User: A tyrosine flanked by alanine and arginine sits in a helix at the binding site of this target, a LuxR C-terminal-related transcriptional regulator from Serratia. How does the minibinder engage that surface?

Target: MMSDKRYICAVRDVIPAYRRGLMDALKVASYEVAEPEDVLHWLEQFRAAQGVSDCCFTILHSIRADEDFVTLRRIQEFDPKVRTIALLLDNSGDLYARALNAGASGAVSYGANPTEIIKTLIAALEGAVLLPHAIVDELLSHFTDKSPVVLDSQSLITLNKLAAGHSIAEISREENASERTMHRRMKALYRRLGVENRNEAIITAVKHGFIKKM

Starting minibinder: MRSDAQILLDALIAAGFNGKNYDFHRNLLLEEISADPEAAERIEELLEEAKGASPEDQEEIKRQLREVVEEAQ

In silico complex, binder last:
Amino acid sequence: MMSDKRYICAVRDVIPAYRRGLMDALKVASYEVAEPEDVLHWLEQFRAAQGVSDCCFTILHSIRADEDFVTLRRIQEFDPKVRTIALLLDNSGDLYARALNAGASGAVSYGANPTEIIKTLIAALEGAVLLPHAIVDELLSHFTDKSPVVLDSQSLITLNKLAAGHSIAEISREENASERTMHRRMKALYRRLGVENRNEAIITAVKHGFIKKM
Amino acid sequence: MRSDAQILLDALIAAGFNGKNYDFHRNLLLEEISADPEAAERIEELLEEAKGASPEDQEEIKRQLREVVEEAQ
Repeated sequence: MMSDKRYICAVRDVIPAYRRGLMDALKVASYEVAEPEDVLHWLEQFRAAQGVSDCCFTILHSIRADEDFVTLRRIQEFDPKVRTIALLLDNSGDLYARALNAGASGAVSYGANPTEIIKTLIAALEGAVLLPHAIVDELLSHFTDKSPVVLDSQSLITLNKLAAGHSIAEISREENASERTMHRRMKALYRRLGVENRNEAIITAVKHGFIKKM
Repeated sequence: MRSDAQILLDALIAAGFNGKNYDFHRNLLLEEISADPEAAERIEELLEEAKGASPEDQEEIKRQLREVVEEAQ
């Protein structure tokens, strides 16, 4: 039985020479590919066409200027189910954090090849957030203060599992807790960190030195 | 504001002169600068020199690469 889900990837503002290889890789991975000039307008028209509830939208957006982060946020506000991947000009931890804070499902730099970009897209569809080691090191190097936030040992263990890409279901099994209990613990953990979601929790944990270096 | 060629050079540097993505990014940069064959030739020479260079020599080669790309704009 073939899946009826349609995977649609819009590619926005990518340098022409880089775009050709990227588009080919997306098509090989069975994505329907589009290059809209205005992503939000395109999403509005597509959604208005009716009967597209079986579509999974991903936006691969090159970040060339601060305005592009605003675009990421607007896409997230338009429809939280639309996945966004930021293609960054360099491996700066600041750019990575800004993309995640804007609601991106993942980010890669132009130093990646198309295959690595596709891996990031797939991970984002599965709900994973991957933190490259170099990005973690850079974020840690900018901190001079320890956070006043104190976490018990269980919360630290859970937080490190989240940062390693474990799902809530995996963490629940490992900690012998129901998923209902784990969701309650996660909500309490987010409130203690002063954040509202998984992406913010991971970024905050790195900022405060709660994440173990490998 | 960085040009497309400057962005591609920075991507090549981020990928590394001996990294697995080197050839991919080298080809993108050379295609982007191909309208200036003298710049393209100089870039090729510098890139080849960088592959065997010490980290200190690589920093100087990066500086020269940036100059060639900037001047070709």

Expert: Every structure and effect here is a prediction, and none rests on a binding measurement. That tyrosine, the target's Tyr18, meets Phe24 and Leu28 of the binder's second helix. The binder's first helix covers the target's Ile15, Leu89 and Tyr110, with salt bridges around these nonpolar contacts. Each step makes substitutions in the incumbent, the best binder so far.

User: Binder Arg2 touches the target's Leu89 and pairs with its Asp90, while binder Leu8 touches its Ile15. What about leucine in place of Arg2 and phenylalanine in place of Leu8?

Expert: Together they are expected to reduce affinity greatly, so the starting design stays. No reliable binding arrangement emerges. The lost charge or the bulkier ring could be responsible.

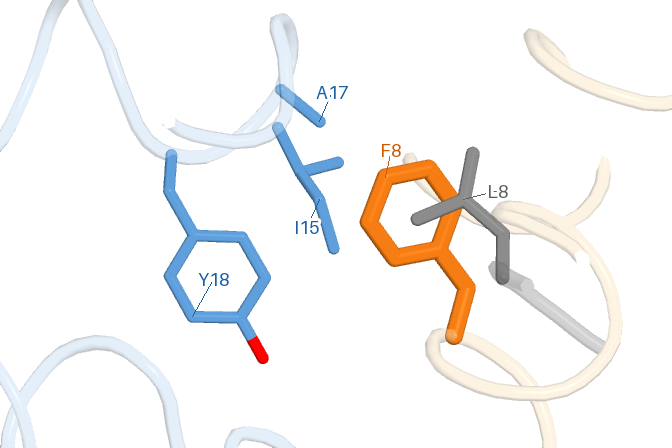
Phenylalanine in place of Leu8, with the old side chain gray, the new one orange, and the target's Ile15, Ala17 and Tyr18 blue. Here and below, any dashes link polar atoms that lie close in one sampled model; the text goes by what most predictions agree on, which may be fewer bonds.

User: And isoleucine in place of Leu28, which rests against the target's Ala17 and Tyr18?

Expert: This is expected to enhance affinity, and Ile28 joins the incumbent. It keeps both partners, while binder Leu8 now reaches the target's Tyr18 and binder Glu31 its Ala17. A hydrogen bond to the target's Gly111 backbone passes from binder Asn21 to binder His25. Branching closer to the backbone may let the helices settle more snugly.

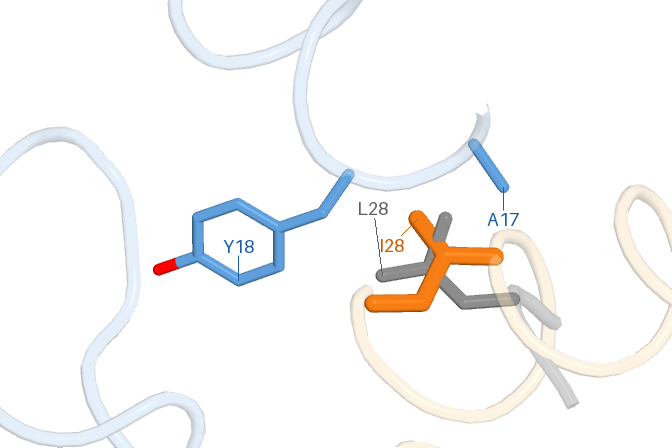
Isoleucine in place of Leu28, beside the target's Ala17 and Tyr18.

User: Binder Asp4, in the first helix, touches the target's Ile15 and pairs with its Arg64. What about phenylalanine in place of Asp4, plus tryptophan in place of Ile28 against the target's Ala17 and Tyr18?

Expert: A large reduction in affinity is expected, and neither is kept. The binder cannot be placed with confidence. Phenylalanine cannot form the salt bridge and tryptophan may crowd the target's helix, but their effects are not separated.

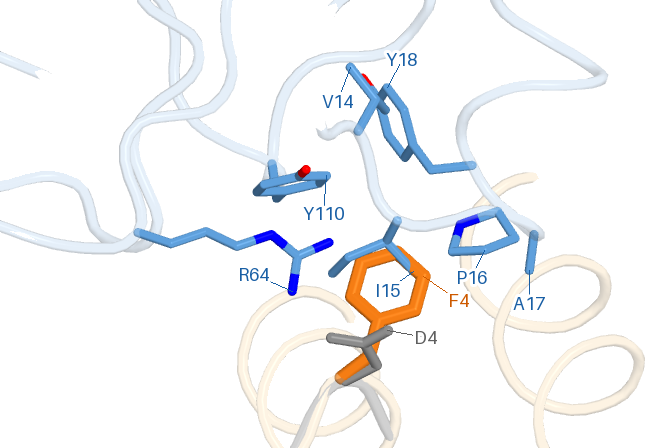
Phenylalanine in place of Asp4, overlaid on the earlier design's pose near the target's Ile15, Arg64 and Tyr110.

User: Suppose that contact with the target's Ile15 and Arg64 has alanine in place of Asp4, alongside glutamate in place of Ser34, a second-helix residue with no lasting target contact.

Expert: That step is expected to reduce affinity, so the incumbent stands. Ala4 still touches the target's Ile15 but loses the salt bridge, and Glu34 finds no partner. Binder Phe24 gains the target's Gly21, apparently too little compensation. The missing charge pair is the likelier cause.

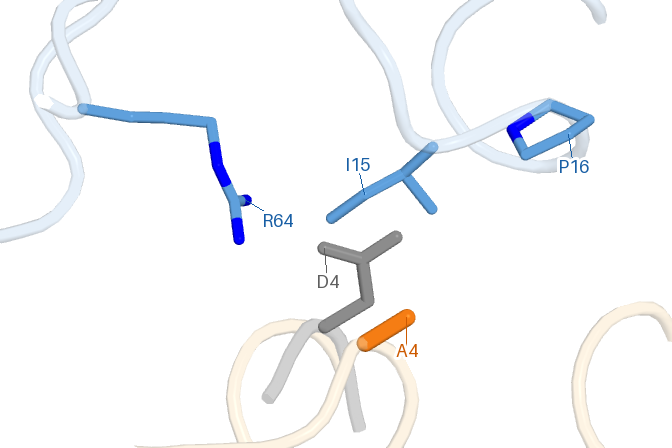
Alanine in place of Asp4, with the target's Ile15, Pro16 and Arg64.

User: What does serine in place of Ala11 do, where the first helix meets the target's Tyr110?

Expert: Predicted affinity hardly moves, and Ala11 stays. Serine lies against the same ring, suggesting that either small side chain fits and the hydroxyl adds little.

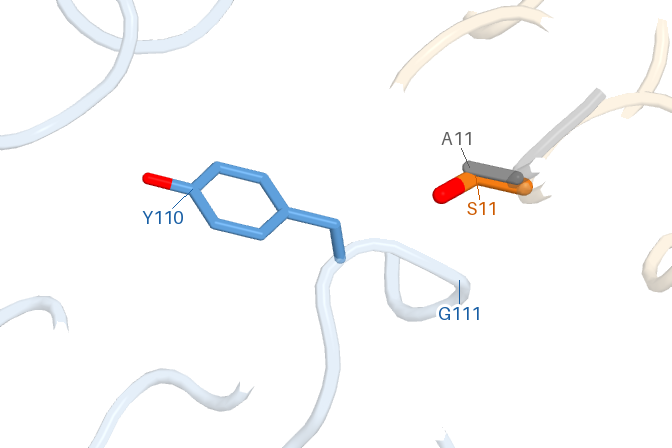
Serine in place of Ala11, near the target's Tyr110 and Gly111.

User: Binder Ile7 nestles among the target's Ile15, Leu89 and Tyr110, while binder Glu32 only grazes its Ile15 and Ala17. How about histidine in place of Ile7 and asparagine in place of Glu32?

Expert: The pair is expected to reduce affinity sharply and is dropped. There is no trustworthy complex to inspect. A polar ring plausibly suits that hydrophobic patch poorly, though Asn32 may contribute.

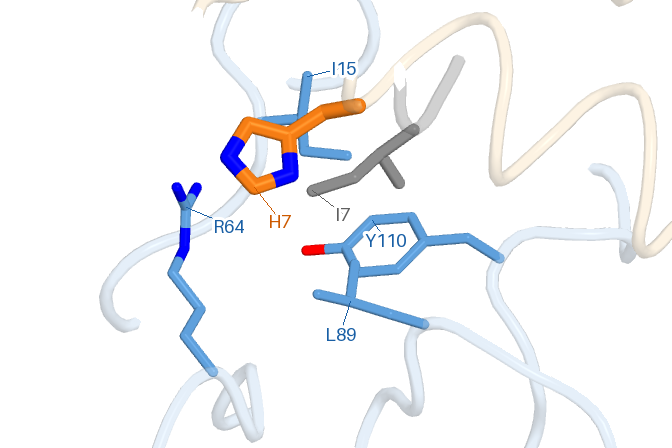
Histidine in place of Ile7, among the target's Ile15, Arg64, Leu89 and Tyr110.

User: Take aspartate in place of Lys20, a loop residue brushing the target's Glu116, with lysine in place of Glu48, which lies off the interface in the third helix.

Expert: Affinity is expected to stay about level, leaving the incumbent unchanged. Neither new residue holds a target contact, which probably explains why the charge reversals matter so little.

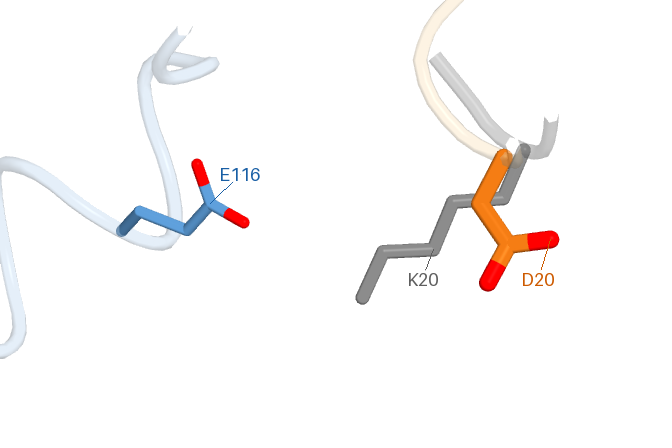
Aspartate in place of Lys20, with the target's Glu116.

User: In the binder's loops, Arg2 pairs with the target's Asp90, and Asn21 touches and hydrogen-bonds to the target's Asn113. What follows from methionine in place of Arg2 and leucine in place of Asn21?

Expert: Expected affinity falls steeply, so both are discarded. Met2 has no stable partner, and Leu21 touches the target's Asn113 without the hydrogen bond. Binder Leu8 also loses the target's Tyr18, and binder His25 its bond to the target's Tyr110 backbone. These losses probably add up.

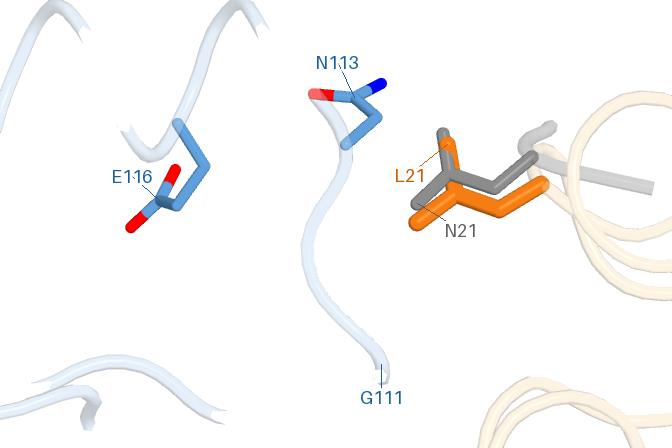
Leucine in place of Asn21, near the target's Gly111, Asn113 and Glu116.

User: His25, on the binder's second helix, lies against the target's Gly111 and hydrogen-bonds to the backbone there and at Tyr110. What about tryptophan in place of His25?

Expert: This substitution is expected to reduce affinity greatly, and His25 remains. The modelled binder finds no dependable position, perhaps because the larger ring cannot fit so close to the target's backbone.

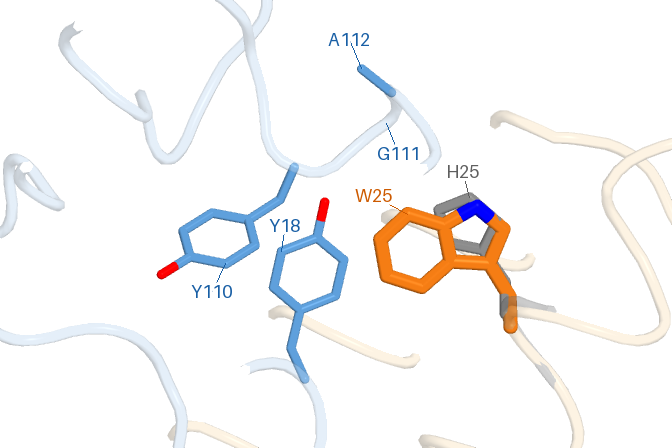
Tryptophan in place of His25, with the target's Tyr18, Tyr110, Gly111 and Ala112.

User: Consider valine in place of Asn21, the partner of the target's Asn113, and tyrosine in place of Phe24, which contacts the target's Tyr18, Asn113 and Pro114.

Expert: No clear change in affinity is expected, so the incumbent holds. Val21 only skims the target's Gly111 and Asn113, while Tyr24 keeps the target's Asn113 and Pro114 but loses its Tyr18. The thinner contacts do not explain the even result.

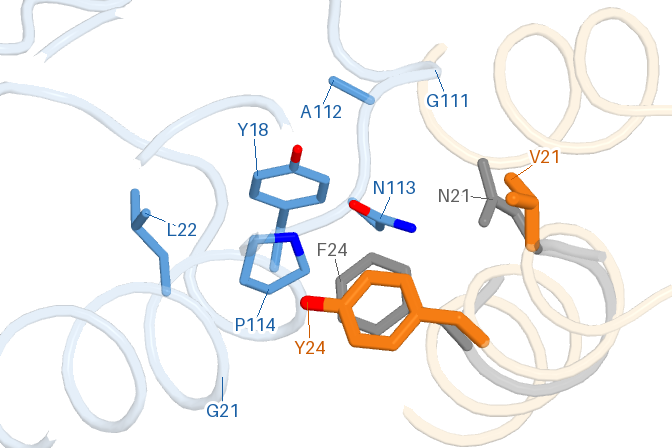
Tyrosine in place of Phe24 and valine in place of Asn21, near the target's Tyr18, Gly111, Asn113 and Pro114.

User: And alanine in place of His25, which bonds to the target's backbone at Tyr110 and Gly111?

Expert: It is expected to leave affinity much the same and is not adopted. Ala25 makes no lasting contact, and binder Leu8 loses the target's Tyr18. However, binder Asn21 picks up a hydrogen bond to the target's Gly111 backbone, which may compensate. This position seems to tolerate shrinking much better than enlargement.

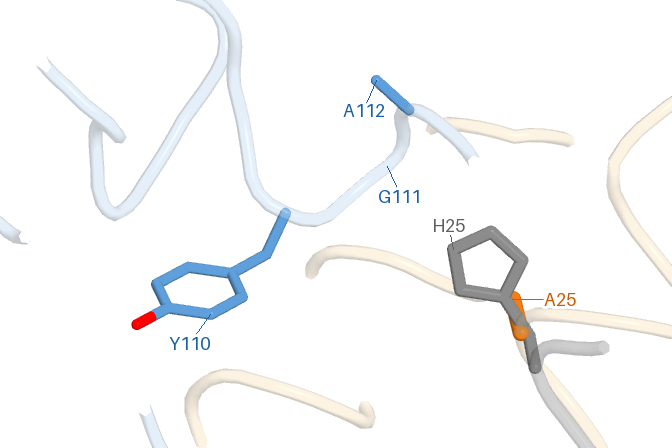
Alanine in place of His25, beside the target's Tyr110, Gly111 and Ala112.

User: What about serine in place of Asp4, at the target's Ile15 and Arg64, with leucine in place of Ile28, at its Ala17 and Tyr18?

Expert: The prediction is a large loss of affinity, and neither carries forward. The bound arrangement becomes uncertain. Leucine was workable but less favorable in the starting design, so returning to it may compound the loss of the salt bridge.

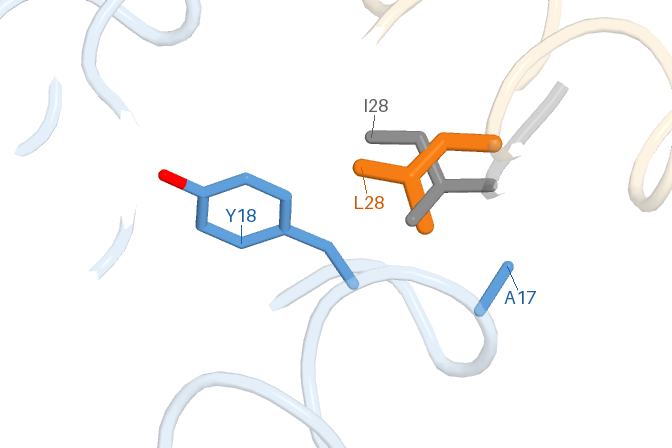
Leucine in place of Ile28, with the target's Ala17 and Tyr18.

User: Ala14, in the binder's first helix, has no regular partner, and binder Phe24 meets the target's Tyr18, Asn113 and Pro114. How do glutamate in place of Ala14 and tryptophan in place of Phe24 fare?

Expert: They are expected to enhance affinity, and both enter the incumbent. Glu14 reaches the target's Asn91 and Gly111 and hydrogen-bonds to its Ser109. Trp24 covers the target's Tyr18, Gly21 and Pro114, though no longer its Asn113. Longer polar reach and a broader ring over glycine could each help, so neither gets sole credit.

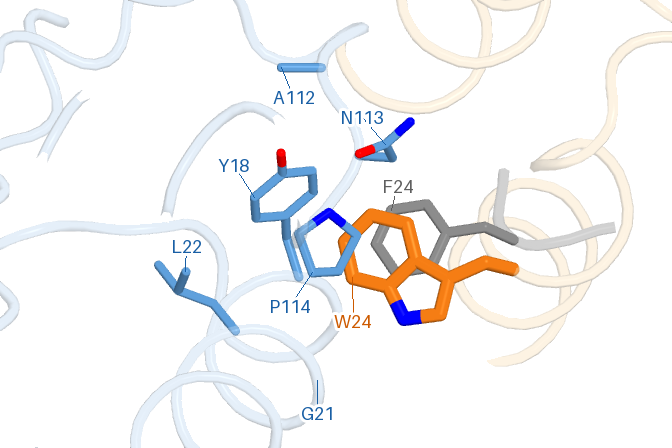
Tryptophan in place of Phe24, near the target's Tyr18, Gly21, Asn113 and Pro114.

User: What happens with valine in place of Ile7, against the target's Ile15, Leu89 and Tyr110?

Expert: Expected affinity is essentially unchanged, and Ile7 is retained. Valine keeps the same partners, so a slightly smaller branched hydrophobic residue apparently suffices.

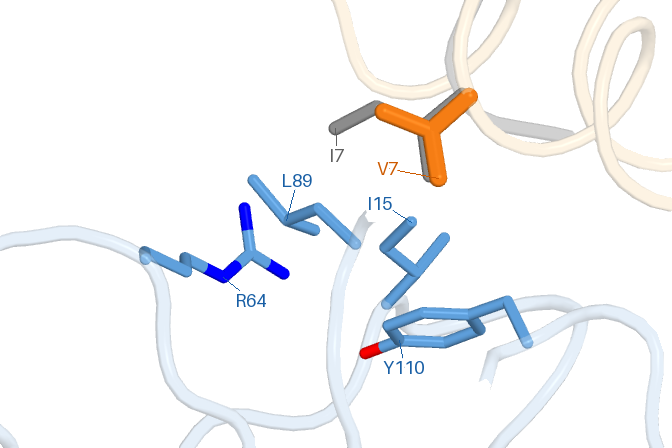
Valine in place of Ile7, among the target's Ile15, Arg64, Leu89 and Tyr110.

User: Binder Leu8 touches the target's Ile15 and Tyr18, and binder Glu14 its Asn91, Ser109 and Gly111. What about phenylalanine in place of Leu8 with asparagine in place of Glu14?

Expert: This step is expected to reduce affinity and is set aside. Phe8 adds the target's Tyr110, but binder Ile7 and Ala11 lose that ring, and Asn14 disengages. Binder Asn21 gains a bond to the target's Gly111 backbone, and binder Glu32 reaches its Ala17. Despite those gains, phenylalanine may displace its neighbors, and asparagine may be too short.

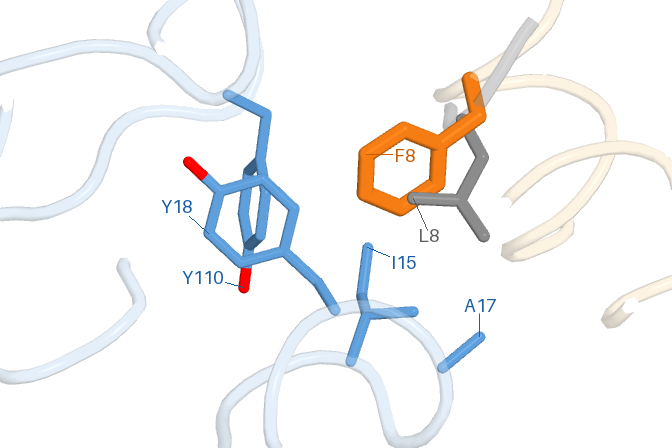
Phenylalanine in place of Leu8, with the target's Ile15, Ala17, Tyr18 and Tyr110.

User: Suppose there is leucine in place of Arg2, the partner of the target's Asp90, and alanine in place of Ile28, which covers the target's Ala17 and Tyr18.

Expert: Much lower affinity is expected, so the incumbent stays. Leu2 makes no persistent contact, and Ala28 merely brushes the target's Ala17. Both the lost salt bridge and the lost packing are plausible causes.

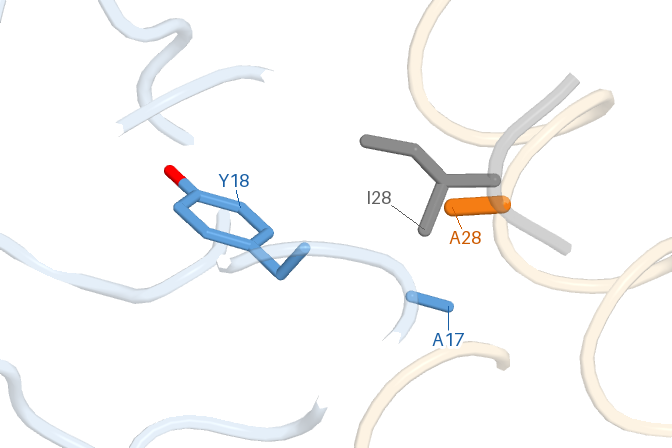
Alanine in place of Ile28, beside the target's Ala17 and Tyr18.

User: And aspartate in place of Glu31, a second-helix residue that touches the target's Ala17 and pairs with its Arg20?

Expert: The substitution is expected to enhance affinity, and Asp31 is kept. Both contacts persist, and binder His25 gains a hydrogen bond to the target's Ala112 backbone. The shorter acid may hold the salt bridge with less flexibility to give up.

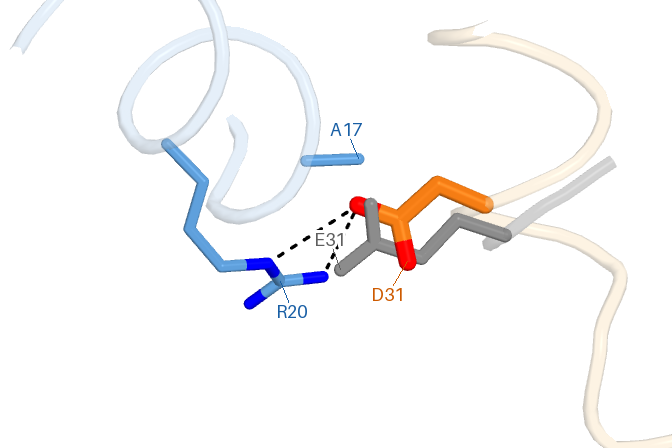
Aspartate in place of Glu31, with the target's Ala17 and Arg20.

User: Which design is best overall?

Expert: It has glutamate in place of Ala14, tryptophan in place of Phe24, isoleucine in place of Leu28 and aspartate in place of Glu31. Together these are expected to enhance affinity greatly over the start.

Final minibinder: MRSDAQILLDALIEAGFNGKNYDWHRNILLDEISADPEAAERIEELLEEAKGASPEDQEEIKRQLREVVEEAQ

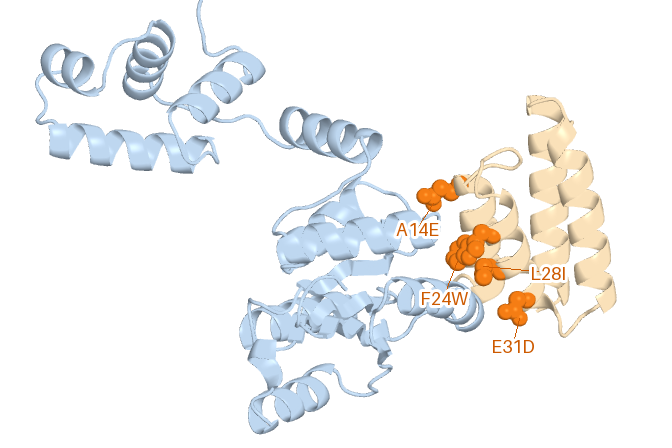
The final complex, with the target pale blue, the binder pale orange, and side chains that differ from the start as orange spheres.

User: What does this target want from a binder?

Expert: The predictions favor a closely fitted hydrophobic center. That means isoleucine or valine at binder position 7, leucine at 8 and a small residue at 11, together covering the target's Ile15, Leu89 and Tyr110. Isoleucine at binder position 28 suits the target's Ala17 and Tyr18. Binder Trp24, over the target's Tyr18, Gly21 and Pro114, is favored jointly with binder Glu14, which ends up hydrogen-bonded to the target's Asn91 and Ser109.

Around that center, they favor binder Arg2, Asp4 and Asp31 opposite the target's Asp90, Arg64 and Arg20, respectively, although the evidence for Arg2 and Asp4 comes only from paired substitutions. Binder Asn21 and His25 hydrogen-bond to the target's loop from Tyr110 to Asn113 but appear replaceable by some smaller residues.

The predictions argue against tryptophan at binder position 25. Less directly, they disfavor removing the charges at 2 and 4, or placing histidine at 7, phenylalanine at 8, or a much larger or smaller side chain at 28.